# Tuning a nanobody against a UPF0033 domain protein

The target is a UPF0033 domain-containing protein from Betaproteobacteria.

Target sequence: MNVSDPVSGLPEFQHEVDASGLTCPLPILRAKKALAQMESGQVLRVATTDPKATRDFQAFAKQSGNALLAQHDNNQGTVLHFLRRR

Starting nanobody, numbered sequentially along its chain: EVQLVESGGGVVQPGGSLRLSCAASGFTVSKLSMYWYRQAAGIERELIASIFRRGATFYVDSVKGRFTISRDNSENTMYLQMNSLRAEDTGLYYCTARRPNSGDFGSFNKNLYWGQGTLVTVSS

Structure prediction before any mutation:
Amino acid sequence: MNVSDPVSGLPEFQHEVDASGLTCPLPILRAKKALAQMESGQVLRVATTDPKATRDFQAFAKQSGNALLAQHDNNQGTVLHFLRRR
Amino acid sequence: EVQLVESGGGVVQPGGSLRLSCAASGFTVSKLSMYWYRQAAGIERELIASIFRRGATFYVDSVKGRFTISRDNSENTMYLQMNSLRAEDTGLYYCTARRPNSGDFGSFNKNLYWGQGTLVTVSS
């Protein structure tokens, strides 16, 4: 049930979507599809390269009720988004 | 059909370097997302490095800047270059690959192929 790993500093996750190379709205749509298959409390890790995705996932989390636990930027064009299924 | 075979583990002093290899068969290494895990004694396996299908990489904070994941299509091999090794890096290192056509469904851990692991020991 822990959403973070003390050794790694990143949330533990149970599902992953590789949305790298995809642009709006595809990363959100892929995340929505994955979240629909998950149980409440499980965490989805989404990888994106679209610069708009950071803001899009923030808005998505607010509008959908899924918790945005973290966004981790590798500073080379990739962001990992961690979302907990409501 | 799919096999992942790790090699390159060994004993090294703190501050040293090792390069781990993950030889793949049954798929082309650039076609699947691939990952490195490590497991220290008494601790759960830890995902430490990811390389996605399109080449983007991610590292947990404890290895960022010291470890580099890469792939070589001509050798069909994924690598983990480990520099500035520390005692806490000691553990069994596993290479994994995301099953093809699993889509975004199901548990992540159930959708991986796993190697058998290669042991890295960092001690003075």
């Amino acid at each position: 049930m822990n959403v973070s790993d003390p050794v790694s500093g990143l949330p533990e996750f149970q599902h992953e979507v590789d949305a790298s190379g995809l642009t709006c709205p595809l990363p959100i749509l892929r995340a929505k599809k994955a979240l629909a298959q998950m149980e409440s409390g499980q965490v989805l890790r989404v990888a994106t390269t679209d610069p708009k995705a950071t803001r899009d996932f923030q808005a998505f989390a607010k509008q959908s009720g899924n918790a945005l636990l973290a966004q981790h930027d590798n500073n080379q064009g990739t962001v990992l988004h961690f979302l907990r299924r409501r | 059909e799919v096999q992942l075979v790790e090699s390159g583990g060994g004993v090294v002093q703190p501050g040293g370097s090792l390069r781990l290899s993950c030889a793949a068969s049954g798929f082309t290494v650039s076609k699947l997302s691939m990952y490195w895990y490590r497991q220290a004694a008494g601790i759960e396996r830890e995902l430490i490095a990811s390389i996605f299908r399109r080449g983007a990489t991610f590292y947990v904070d404890s290895v960022k800047g010291r470890f580099t994941i890469s792939r070589d299509n001509s050798e069909n091999t994924m690598y983990l270059q480990m520099n500035s090794l520390r005692a806490e890096d000691t553990g069994l290192y596993y290479c994994t690959a995301r099953r093809p056509n699993s889509g975004d469904f199901g548990s992540f851990n159930k959708n991986l192929y796993w190697g058998q692991g290669t042991l890295v020991t960092v001690s003075s």

All structures and outcomes here are computed predictions, and none has been tested experimentally.

## Trial 1: Phe108Leu

The binder's Phe108, in CDR3, lies against target Phe13, His15 and Glu16 and pairs backbones with Gln14. Can leucine do the same job?

The calculation strongly disfavors it, and the parent sequence, the best design so far, stays. No reliable binding pose emerges, suggesting that a smaller hydrophobic group cannot replace the flat ring.

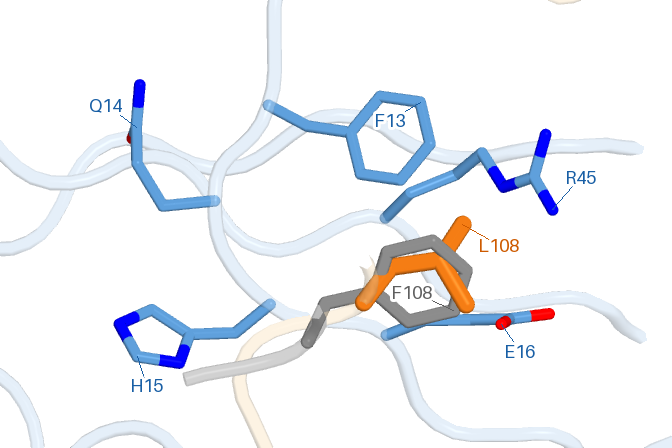
Phe108Leu near target Phe13, His15 and Glu16, with the old side chain gray, the new one orange and target residues blue. The close-ups each come from a single predicted structure, whose polar contacts are dashed; the text follows the consensus of the predictions, so the two can differ.

## Trial 2: Phe58Leu

In CDR2, the binder's Phe58 nestles among target His72, Asn74, Thr78 and Leu80. How does leucine fare here?

It is predicted to impair binding severely, so Phe58 stays. The nanobody can no longer be placed with confidence, perhaps because leucine covers too little of this patch.

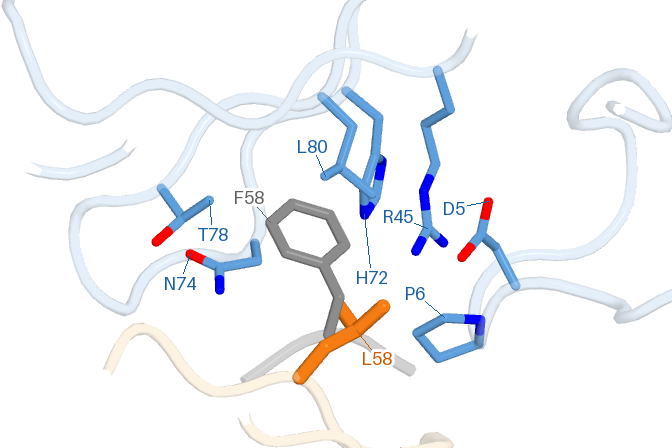
Phe58Leu with target His72, Asn74, Thr78 and Leu80.

## Trial 3: Ser107Asp

Ser107 in the binder's CDR3 only grazes target Gln14 and His15. What happens when it becomes aspartate?

Predicted binding is essentially unchanged, and serine is retained. Asp107 forms a hydrogen bond to target His15, but that may merely repay the cost of drawing a charge away from water.

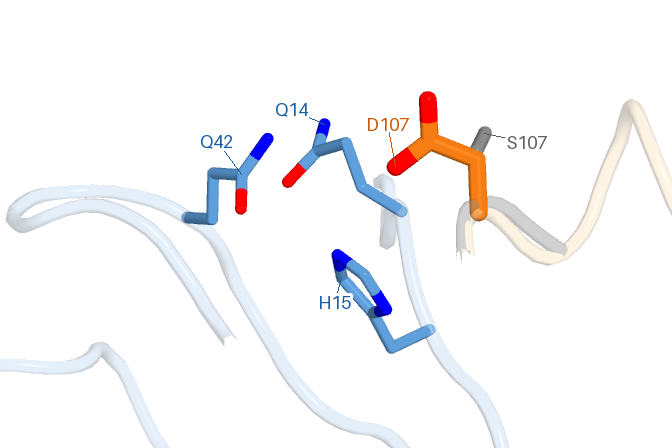
Ser107Asp with target Gln14, His15 and Gln42.

## Trial 4: Thr28Pro

The binder's Thr28, in CDR1, has no lasting contact with the target. Does a rigid proline make a difference?

The calculation shows no real preference, so threonine remains. Proline also stays clear of the target, which probably explains the indifference.

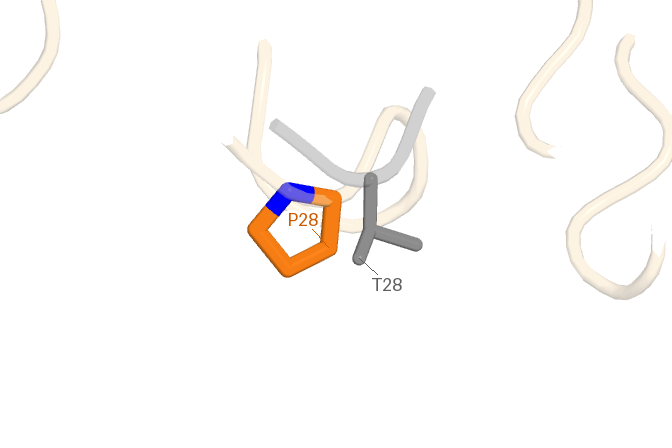
Thr28Pro, with no target residue near enough to draw.

## Trial 5: Arg98Leu

Arg98 in the binder's CDR3 forms a salt bridge with target Glu16 and a hydrogen bond to its backbone. What if leucine takes its place?

The mutation is strongly disfavored by the calculation and is dropped. The modelled pose becomes uncertain, plausibly because a short, nonpolar side chain can supply neither interaction.

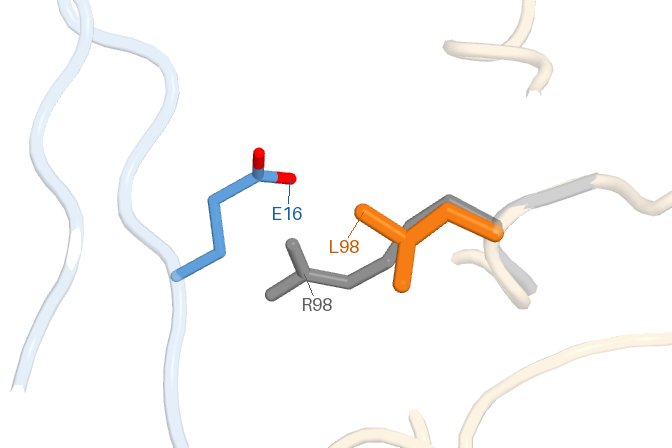
Arg98Leu near target Glu16, with the variant overlaid on the earlier pose.

## Trial 6: Phe58Tyr

The binder's Phe58 ring contacts target His72, Asn74, Thr78 and Leu80. What does adding a hydroxyl do?

It is predicted to impair binding, though less than leucine, and phenylalanine is kept. Tyr58 hydrogen-bonds to target His72 and reaches Leu10, but gives up Asn74 and Thr78. Together, the two substitutions suggest that this patch best fits an unadorned ring.

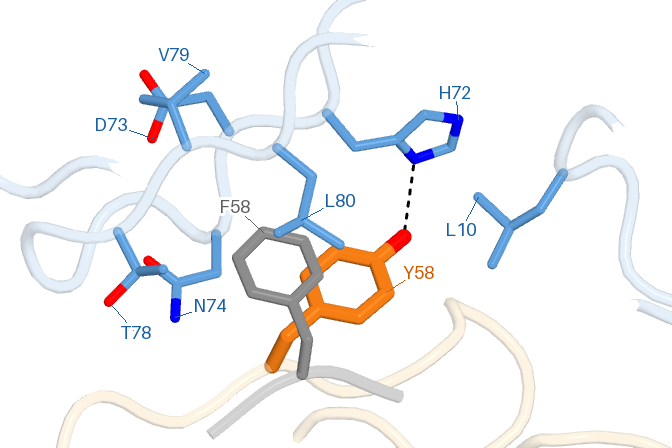
Phe58Tyr with target Leu10, His72, Asn74, Thr78 and Leu80.

## Trial 7: Phe108Asn

The binder's Phe108 spans the target stretch from Phe13 to Glu16. Would polar asparagine suit that surface?

The calculation disfavors it, leaving the parent sequence in place. The pose shifts, Asn108 touches only target Phe13, and binder Leu47 and Ser50 lose their contacts with target Phe13 and Arg45, respectively. The ring seems to help position the nanobody, although the contacts do not explain why asparagine costs less than leucine.

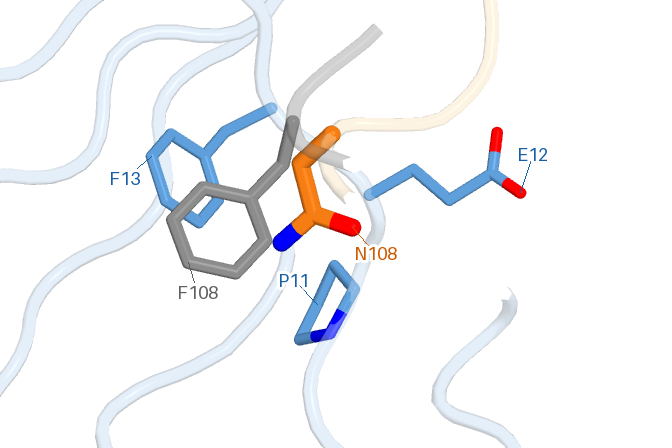
Phe108Asn near target Pro11, Glu12 and Phe13, with the old binder overlaid on the new pose.

## Trial 8: Phe108Thr

Threonine offers both a methyl and a hydroxyl. Can it replace the binder's Phe108 against target Phe13, His15 and Glu16?

Binding is predicted to be greatly impaired, and Phe108 stays. No dependable pose is found. All three replacements lack a broad aromatic face, the likely requirement here.

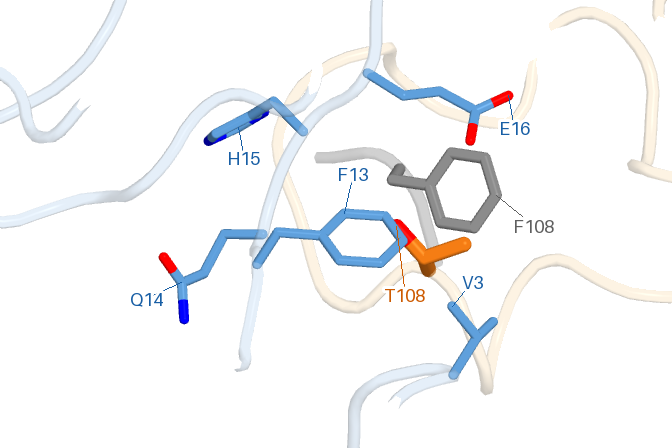
Phe108Thr with target Phe13, Gln14, His15 and Glu16.

## Trial 9: Phe105Thr

Another CDR3 ring, the binder's Phe105, rests on target Gln37. How does threonine fare at this position?

The mutation is about neutral in the calculation and is not adopted. Thr105 still meets target Gln37, so this contact apparently needs no ring.

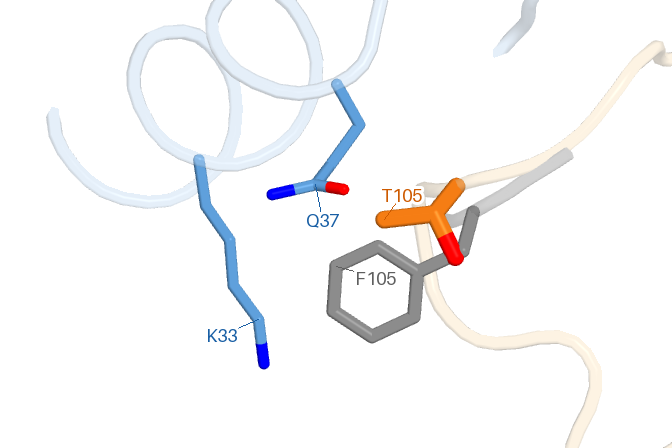
Phe105Thr with target Lys33 and Gln37.

## Trial 10: Gly103Asp

Gly103 in the binder's CDR3 makes no consistent target contact. What comes of giving it an aspartate side chain?

This is predicted to improve binding, and Asp103 joins the parent sequence. It only brushes target Glu16 and Gln37. Elsewhere, binder Phe52 gains contact with target Glu16, while binder Gly106 loses a backbone hydrogen bond to target His15. These contacts do not clearly explain the gain; replacing glycine may steady the loop.

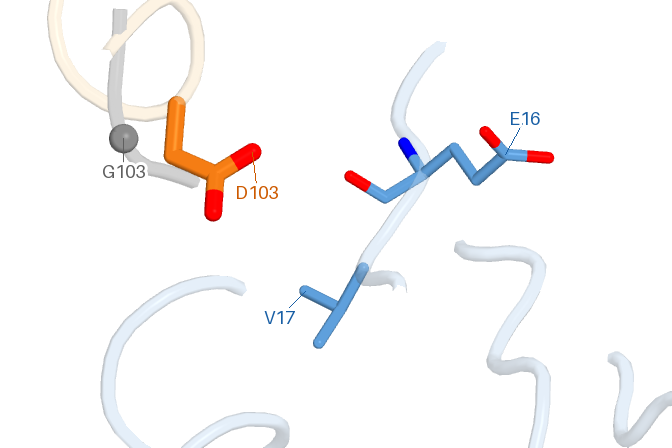
Gly103Asp with target Glu16 and Val17.

## Trial 11: Phe52Tyr

The binder's Phe52, in CDR2, now sits against target Glu16, Asp18, Ala47 and Leu80. Is a hydroxyl welcome on this ring?

The calculation favors it, and Tyr52 is carried forward with Asp103. Tyrosine hydrogen-bonds to target Glu16 and Arg45 while keeping the ring's contacts except Leu80. Nearby, the backbones of binder Thr57 and Tyr59 bond to target Thr78 and Asn74, respectively, as some other CDR2 contacts lapse. The hydroxyl probably helps because charged partners lie within reach of where the ring already sits.

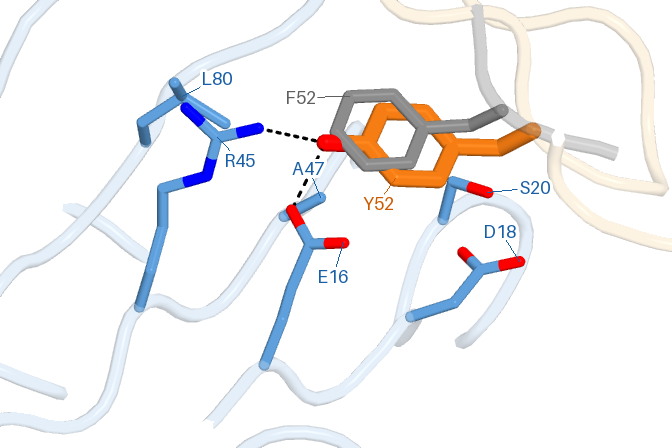
Phe52Tyr with target Glu16, Asp18, Arg45 and Ala47.

## Trial 12: Arg53His

Next door in CDR2, the binder's Arg53 forms a salt bridge with target Asp18. Can histidine serve instead?

The swap is predicted to impair binding, so arginine remains. His53 hydrogen-bonds to target Asp18, but the pose shifts, and binder Ser50 and Tyr52 both lose their bonds to target Arg45. Shorter and mostly uncharged, histidine is presumably a poorer partner for the carboxylate.

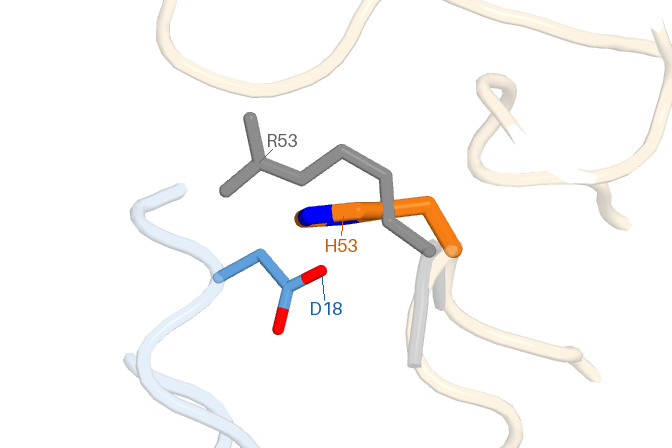
Arg53His with target Asp18.

## Trial 13: Ser107Tyr

The binder's Ser107 still just skims target Gln14 and His15. What would a much larger tyrosine do?

Tyrosine is disfavored by the calculation and set aside. It leans on target Gln14, but neighboring binder Phe108 loses contact with target His15. Since the smaller aspartate is tolerated, bulk that disturbs Phe108 is a plausible cause.

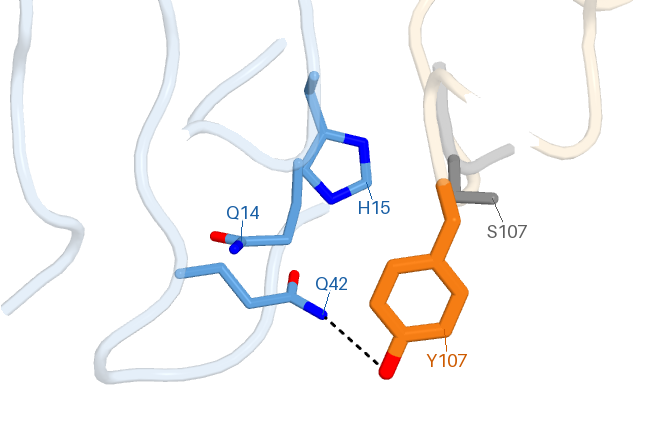
Ser107Tyr with target Gln14, His15 and Gln42.

## Trial 14: Gly106Val

In the model of the current parent sequence, the binder's Gly106 again makes a backbone hydrogen bond to target His15. How does CDR3 respond to a branched valine here?

Binding is predicted to improve, and Val106 is added to the parent sequence. Valine makes only glancing contact with target Gln14 and Gln42, and binder Arg98 loses its salt bridge with target Glu16. However, binder Phe105 now settles against target His15, Ala34 and Gln37. The benefit may be indirect, with valine shaping the loop to seat its neighbor.

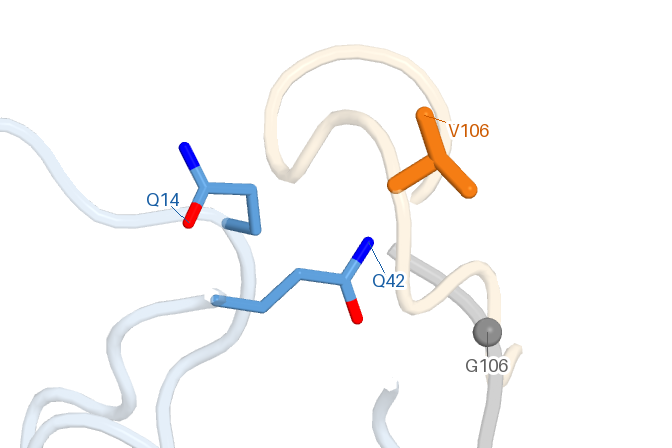
Gly106Val near target Gln14 and Gln42, with the old binder overlaid on the new pose.

## Trial 15: Asp104Gly

Asp104 in the binder's CDR3 makes a backbone hydrogen bond to target His15. Does removing its side chain matter?

The calculation strongly disfavors the mutation, so aspartate stays. Gly104 keeps no stable contact with the target. Glycine's flexibility probably lets the loop stray, so even a backbone contact can depend on the side chain.

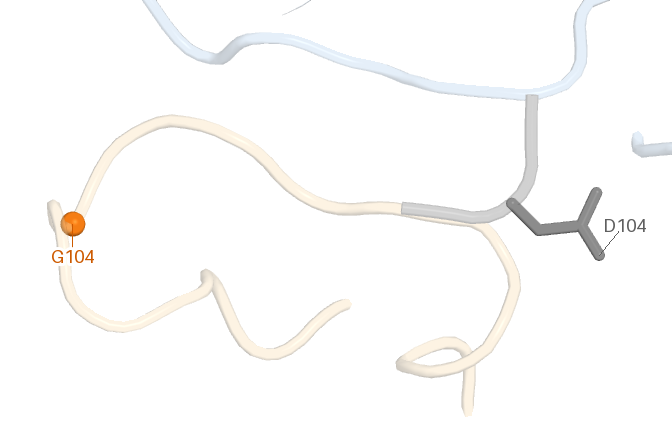
Asp104Gly, with the old binder overlaid on the new pose and no target residue near enough to draw.

## Trial 16: Ser33Ile

The binder's Ser33, in CDR1, hydrogen-bonds to target Asp18. What follows from exchanging it for hydrophobic isoleucine?

The exchange is predicted to impair binding and is not kept. Ile33 presses against target Glu16 and Asp18 without the hydrogen bond, and binder Phe105 loses contact with target His15 and Ala34. Covering carboxylates without offering a polar partner is likely costly.

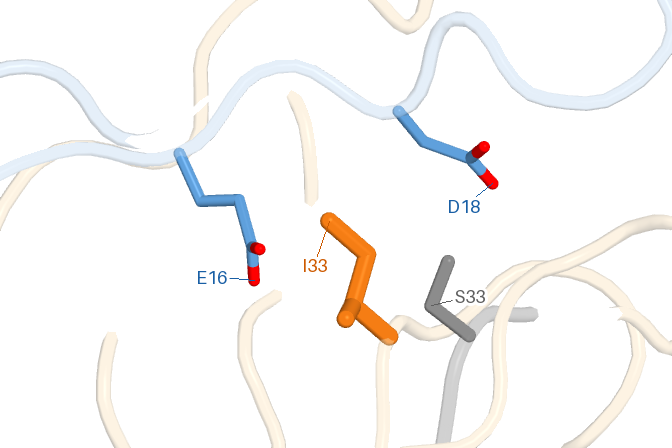
Ser33Ile with target Glu16 and Asp18.

## What this target wants from a binder

The best design combines Gly103Asp, Phe52Tyr and Gly106Val, and the calculation strongly favors it over the starting nanobody.

Final sequence: EVQLVESGGGVVQPGGSLRLSCAASGFTVSKLSMYWYRQAAGIERELIASIYRRGATFYVDSVKGRFTISRDNSENTMYLQMNSLRAEDTGLYYCTARRPNSDDFVSFNKNLYWGQGTLVTVSS

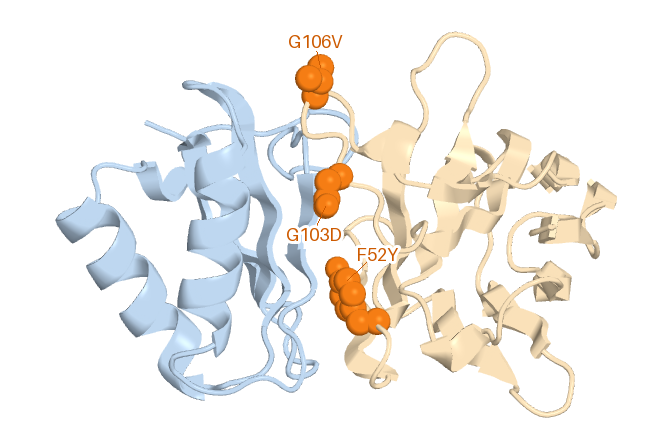
The final complex, with the target pale blue, the binder pale orange and the mutated side chains Tyr52, Asp103 and Val106 as orange spheres.

The predictions favor two phenylalanine anchors on the binder: Phe108 against target Phe13, His15 and Glu16, and Phe58 against target His72, Asn74, Thr78 and Leu80. For the target's charged Glu16, Asp18 and Arg45, they favor hydrogen-bonding or oppositely charged partners: a small hydroxyl at binder position 33, tyrosine at 52, and arginine at 53 and 98.

In the binder's CDR3, Asp103, Asp104 and Val106 are each preferred to glycine, probably because they restrain the loop. The predictions argue against shrinking either anchor, adding a hydroxyl at binder position 58, crowding position 107, or facing the target's acidic residues with aliphatic side chains at binder positions 33 and 98.